# Side-chain swaps in a minibinder against an AraC family regulator

Target, an AraC family transcriptional regulator from Cyanophyceae (possibly a single domain): MKPKTIEKIYEARARLVAQLESPPSVLELAQQVGLCDRTLRRGFRELFGTSVIGYLTQQRLYQAKDLLSQGNYTVAEVANNVGYSHLGHFSAAFRKQFGVSPKQWMLSN

Starting minibinder, 69 residues: DDDDEDDAIRYLKKKASKNLDKILKKAEDDDDDDIQAAKIAIALVNGETVDDADSAFLQTYINFNFPAD

The starting design meets the target in three areas. Binder F64, Y61 and P67 lie against a largely nonpolar patch formed by target S25, V26, V52 and I53. Binder D29 and D31 form salt bridges with target R38 and R41, and binder D33 hydrogen-bonds to target S51. Finally, binder A8 rests on target H86, while binder S55 and A56 rest on target H89.

All structures and binding outcomes here come from computation, not measurement. Each candidate is built on the best design so far, the baseline, and compared with it.

## E5->R, D33->A and A53->E

What E5->R, D33->A and A53->E do to predicted binding is weaken it. The candidate has no reliable pose, so its contacts are unknown. In the baseline, binder E5 makes no lasting contact and binder A53 only grazes target A92 and K96. Alanine at 33 cannot keep the side-chain hydrogen bond to target S51, a plausible cost, though any of the swaps could contribute.

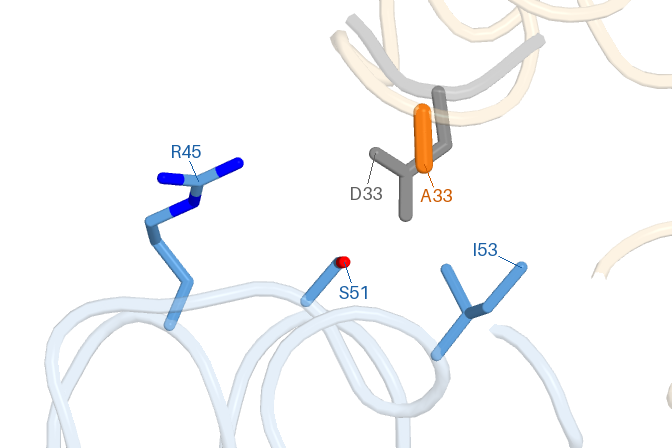
Binder D33->A beside target R45, S51 and I53, with the old side chain in gray, the new one in orange and target residues in blue. Only one of the repeated predictions is pictured each time, with dashes for its possible hydrogen bonds; some don't hold up in repeat predictions, and the text doesn't count them.

## D34->N and Q59->N

When you put D34->N and Q59->N into the binder, predicted affinity falls, and again the pose is uncertain. Binder D34, in helix 2, had only brushed target R41, as binder Q59 had target H89. Removing a negative charge near an arginine may matter, but such faint contacts do not explain the result.

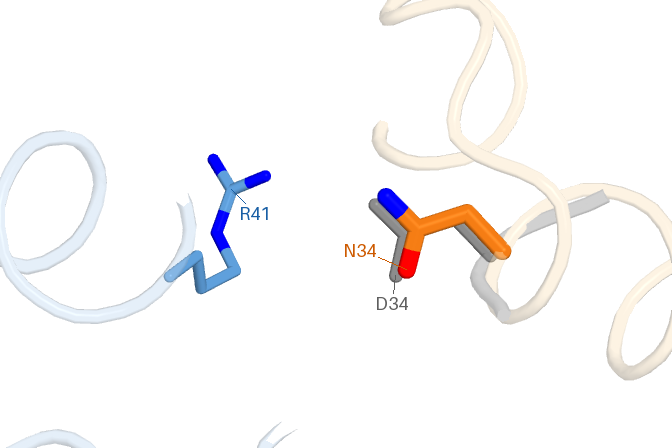
Binder D34->N beside target R41.

## S55->Q

As a result of S55->Q, a great deal of predicted affinity is gained. Serine in binder helix 3 simply rests against target H89, whereas glutamine keeps that packing and adds a hydrogen bond. Its longer side chain probably brings a polar group within reach of the histidine ring. Binder D52 also settles against target G88. Q55 joins the baseline.

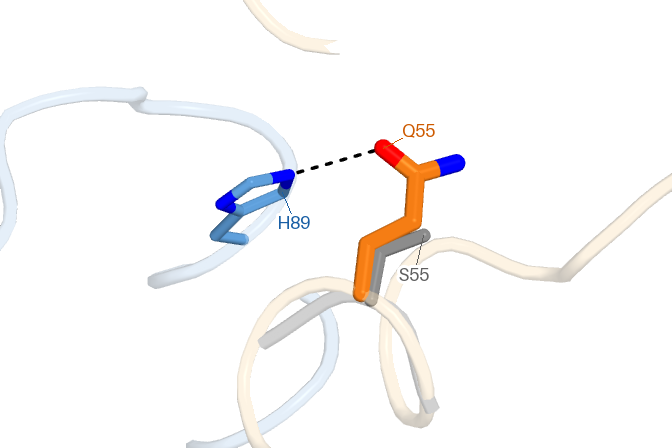
Binder S55->Q beside target H89.

## E5->D and Q55->A

Seemingly, the variant with E5->D and Q55->A has far lower predicted affinity than the baseline. Binder D5 gains a hydrogen bond to target H86, which E5 only skimmed. Binder A55 still touches target H89, but its methyl group cannot hydrogen-bond. Given the effect of installing glutamine, its removal is the likelier cause, and the baseline keeps Q55.

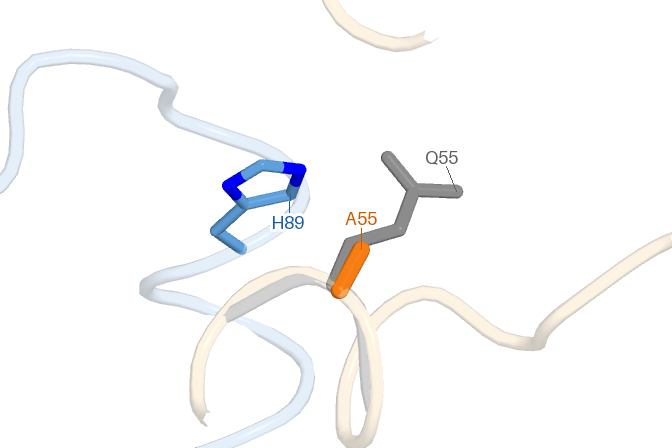
Binder Q55->A beside target H89.

## Q55->T and F64->Y

The pair Q55->T and F64->Y is strongly unfavorable for predicted binding, and no dependable pose emerges. Threonine may be too short to reproduce glutamine's bond to target H89. Tyrosine adds a hydroxyl to a ring that sat against target S25, V26, V52 and I53, where it may lack a polar partner. The two effects cannot be separated.

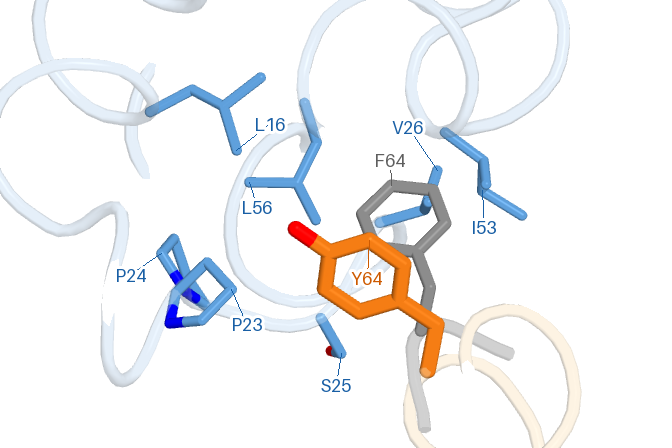
Binder F64->Y among target L16, P23, P24, S25, V26, I53 and L56.

## D52->N and Y61->M

What D52->N and Y61->M do to modelled binding is weaken it sharply. Binder N52 still rests on target G88, and binder M61 on target I53. Binder D33 even gains a salt bridge to target R45, and binder F64 reaches target L16. The contacts do not account for the drop, although flexible methionine may cover I53 less well than a ring.

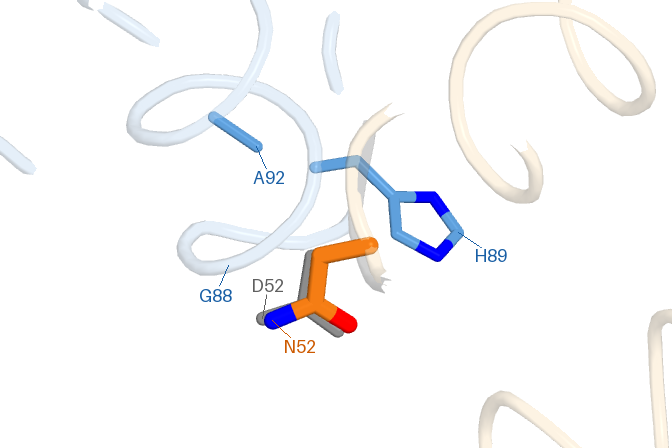
Binder D52->N near target G88, H89 and A92.

## A56->R, Y61->F and F64->L

With A56->R, Y61->F and F64->L in the binder, predicted affinity falls steeply and the complex cannot be placed with confidence. All three sit in binder helix 3. Arginine puts a long, charged chain where a methyl group met target H89. Around target I53, binder position 61 loses its hydroxyl and position 64 its ring. No single swap can be blamed.

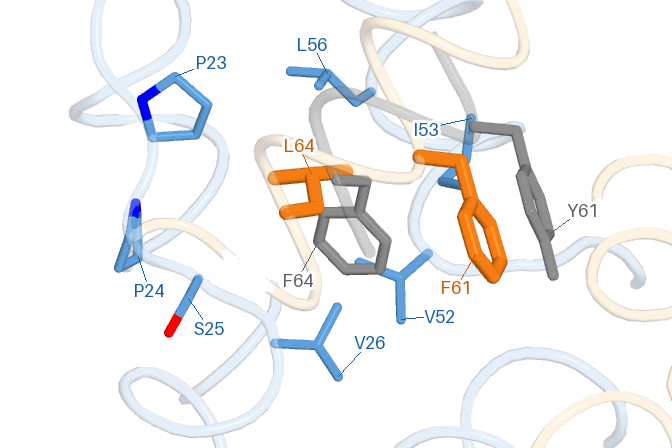
Binder F64->L and Y61->F near target P23, P24, S25, V26, V52, I53 and L56.

## D52->L and F64->L

As a result of D52->L and F64->L, predicted affinity is gained. Binder L52 offers target G88 a nonpolar surface in place of a charge. Binder L64 keeps the backbone hydrogen bond to target V26 and the packing on I53, while trading side-chain contact with S25, V26 and V52 for P23 and L56. Branched leucine may fit this hydrophobic patch better than a flat ring.

Binder D33 also gains a salt bridge to target R45 and packs against target I53. Both swaps enter the baseline and share the credit.

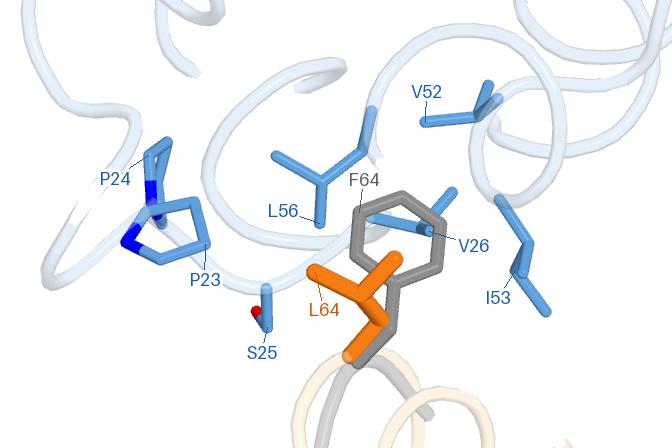
Binder F64->L among target P23, P24, S25, V26, V52, I53 and L56.

## L12->I and L64->F

The variant carrying L12->I and L64->F appears to have much lower computed affinity than the baseline. In binder helix 1, I12 loses leucine's faint touch on target H89. Binder F64 keeps the backbone bond but lies against target P24, S25, V26, V52 and I53, giving up P23 and L56. The bridge from binder D33 to target R45 disappears. This fits a preference for leucine at 64, though L12->I may also cost something.

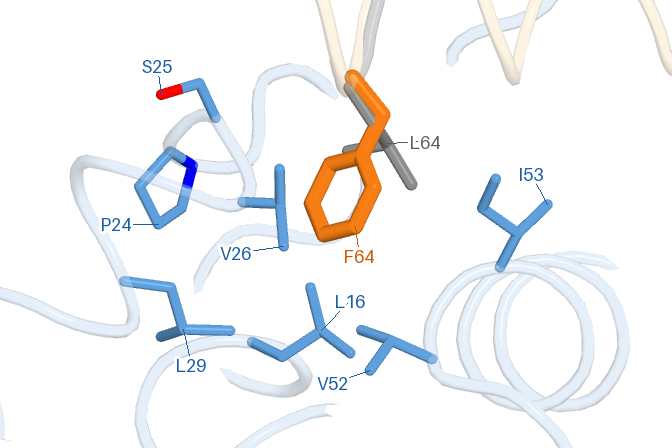
Binder L64->F among target L16, P24, S25, V26, L29, V52 and I53.

## D4->W, A8->S and F57->R

Together, D4->W, A8->S and F57->R are highly unfavorable for predicted binding. Binder W4 loses the backbone hydrogen bond that D4 made with target H86, while binder S8 stays on that histidine. Binder R57 abandons target I53, which F57 had packed against; a charged group is a poor match for isoleucine.

The acidic stretch shifts too. Binder D31 and D33 lose their bridges to target R45, binder D32 takes one up, and D33 bonds to the backbone of target I53. Any of these changes could contribute.

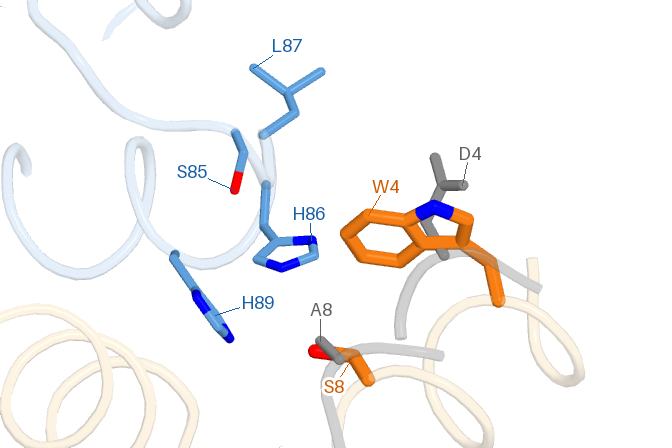
Binder A8->S and D4->W near target S85, H86, L87 and H89.

## Q55->P and A56->P

What Q55->P and A56->P do to expected binding is weaken it greatly. Both prolines touch target H89, and P56 also reaches target Y84, but the hydrogen bond from position 55 is gone. Proline lacks a backbone NH, so a consecutive pair probably strains binder helix 3. Binder N65 gains a bond to target R41, while binder D29 and L52 part from target R38 and G88, respectively.

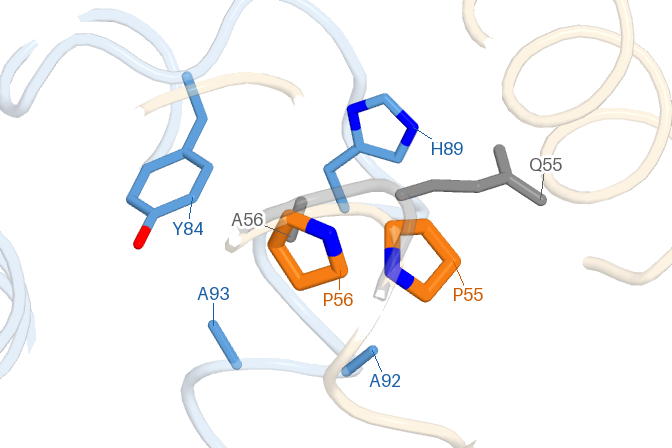
Binder A56->P and Q55->P near target Y84, H89, A92 and A93.

## A56->Y and Y61->I

When you introduce A56->Y and Y61->I, predicted affinity falls a long way, leaving no trustworthy pose. A bulky tyrosine may not fit where binder A56 met target H89, and isoleucine at 61 removes a ring from target I53. Both explanations remain tentative.

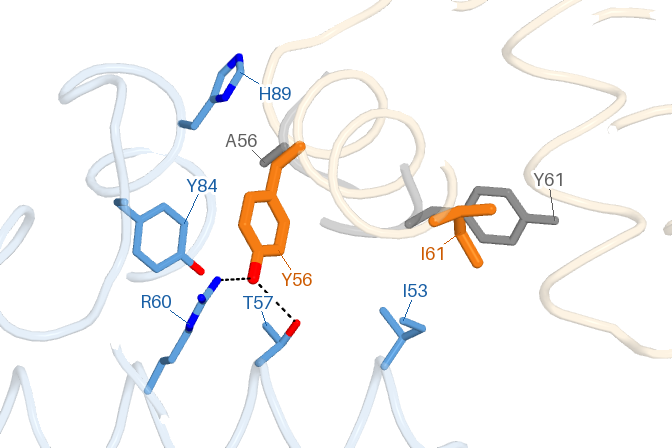
Binder A56->Y and Y61->I near target I53, T57, R60, Y84 and H89.

## D4->N

As a result of D4->N, predicted affinity is neither noticeably gained nor lost. The backbone hydrogen bond from binder D4 to target H86 gives way to a glancing contact. Neither that bond nor the charge seems essential, and the baseline keeps D4.

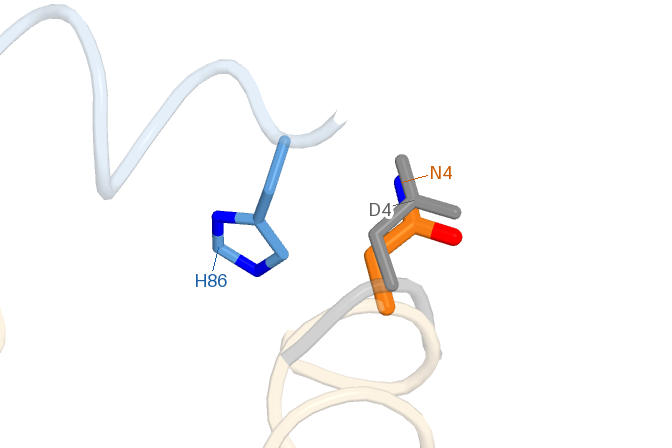
Binder D4->N beside target H86.

## D29->V, D31->N and D33->E

Seemingly, the variant with D29->V, D31->N and D33->E has far lower modelled affinity than the baseline. Binder V29 loses the salt bridge to target R38, and binder N31 loses those to R41 and R45. Binder E33 retains its charge and its packing on target I53, yet no longer bonds to R45 or S51, suggesting that length matters too. A new hydrogen bond from binder N65 to target R41 does not compensate.

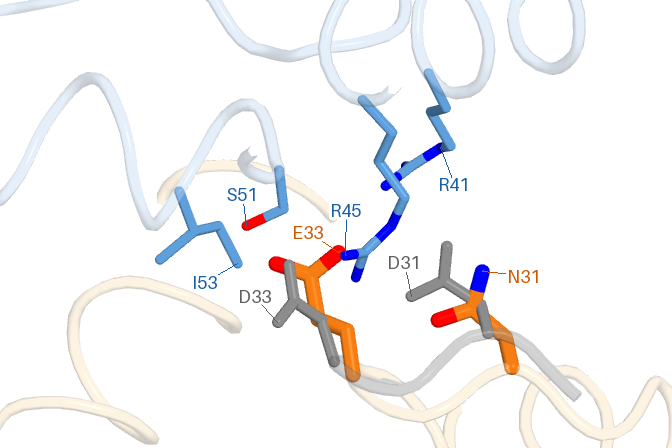
Binder D33->E and D31->N near target R41, R45, S51 and I53.

## A56->T

A56->T is very unfavorable for predicted binding. Binder T56 keeps alanine's packing on target H89 and adds a hydrogen bond to its backbone, so the contacts alone do not explain the loss. The branched side chain may crowd the site or suit the helix less well. Crowding would also fit the candidates with arginine, proline or tyrosine here.

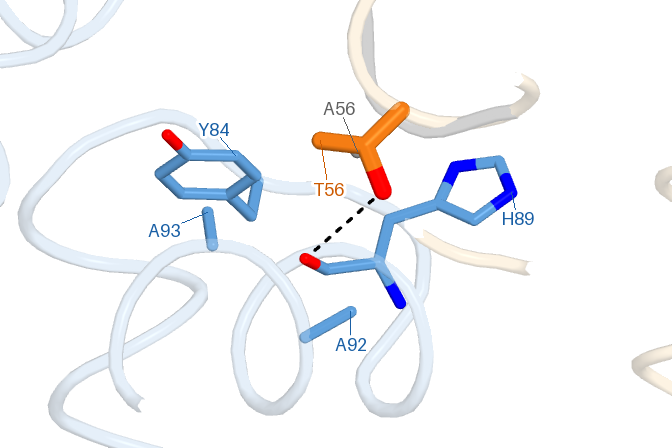
Binder A56->T near target Y84, H89, A92 and A93.

## D4->E

What D4->E does to predicted binding is leave it about as is. Binder E4 gives up the backbone bond to target H86 and just brushes S85 and H86. Like asparagine, glutamate suggests that this position tolerates modest polar changes. The baseline stands.

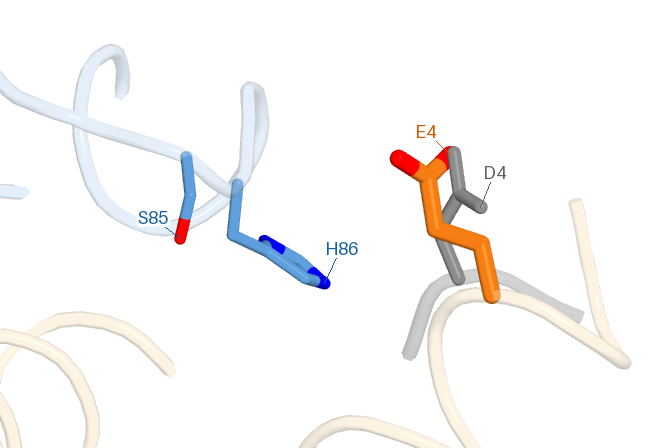
Binder D4->E near target S85 and H86.

## L12->I, Q59->R and Y61->F

When you put L12->I, Q59->R and Y61->F into the binder, computed affinity drops heavily. Binder R59 trades a faint touch on target H89 for a hydrogen bond to target S85, and binder D29 gains a bridge to target R41. However, binder I12 again leaves H89, and binder F61 only grazes target I53. Looser packing may outweigh the new polar contacts, but no swap is isolated.

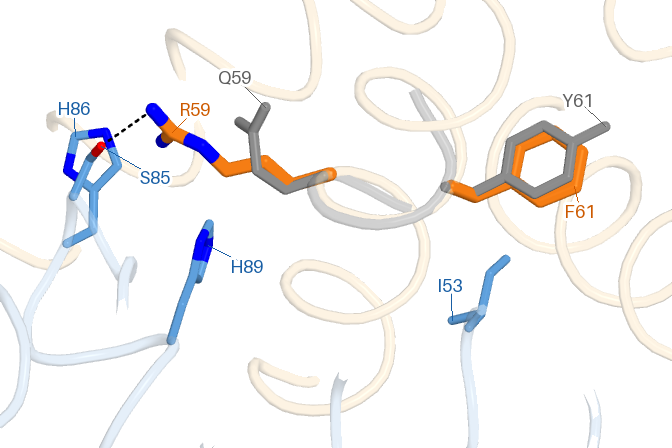
Binder Q59->R and Y61->F near target I53, S85, H86 and H89.

## D1->S, E5->D and F57->W

As a result of D1->S, E5->D and F57->W, predicted affinity is gained. Binder position 1 has no stable target contact with either residue. Binder D5 again hydrogen-bonds to target H86, this time with Q55 in place. Binder W57 keeps the packing on target I53, and its larger ring may cover more of that side chain.

The gain comes despite binder D29 losing target R38 and binder L52 losing target G88. All three swaps are carried forward, with their individual shares unknown.

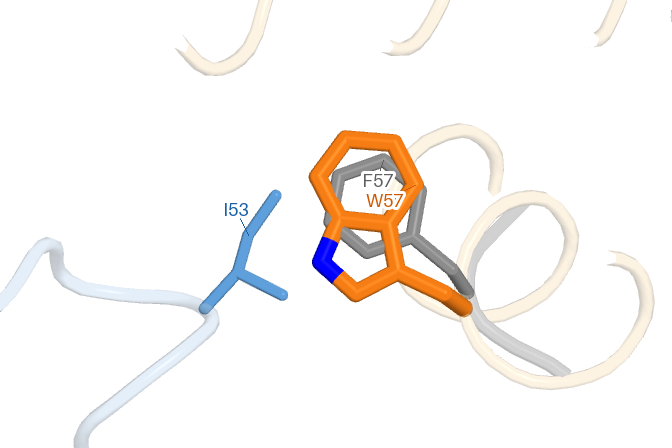
Binder F57->W beside target I53.

## The resulting design

The best design overall: SDDDDDDAIRYLKKKASKNLDKILKKAEDDDDDDIQAAKIAIALVNGETVDLADQAWLQTYINLNFPAD

It carries D1->S, E5->D, D52->L, S55->Q, F57->W and F64->L. Its interface is modelled with confidence, and its predicted binding is far stronger than that of the start.

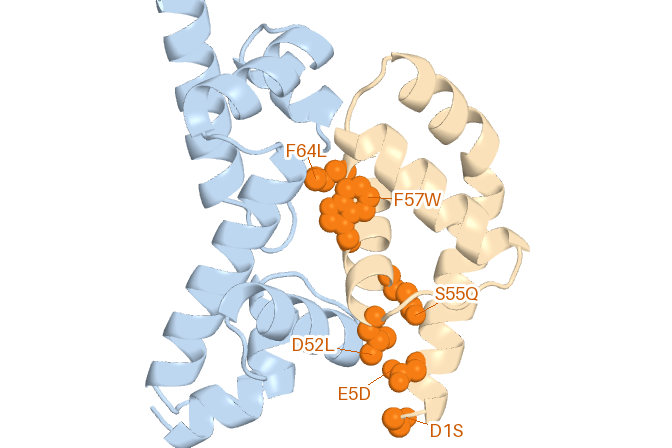
The whole final complex, with the target in pale blue, the binder in pale orange and side chains that differ from the start as orange spheres.

## What this target wants from a binder

At target H89, the predictions favor glutamine at binder position 55, which both packs and hydrogen-bonds, next to a small alanine at 56. These preferences have the clearest support, since single swaps test both positions. At target H86, the favored design uses D5 for a hydrogen bond and A8 for packing, while position 4 accepts aspartate, asparagine or glutamate.

Around target I53, the predictions favor aromatic W57 and Y61, together with L64, which also reaches target P23 and L56 and bonds to the V26 backbone. Binder P67 rests on target S25. Beside this patch, they favor aspartates at binder 31 and 33 to pair with target R41 and R45, with D33 also bonding to target S51. This evidence comes from combined swaps and is less certain.

The predictions argue against larger residues at binder 56, prolines at 55 and 56, a charge at 57, replacing Y61 or L12, and dismantling the acidic stretch. An extra hydrogen bond or salt bridge is no guarantee of a gain, as several candidates add one and still lose predicted affinity.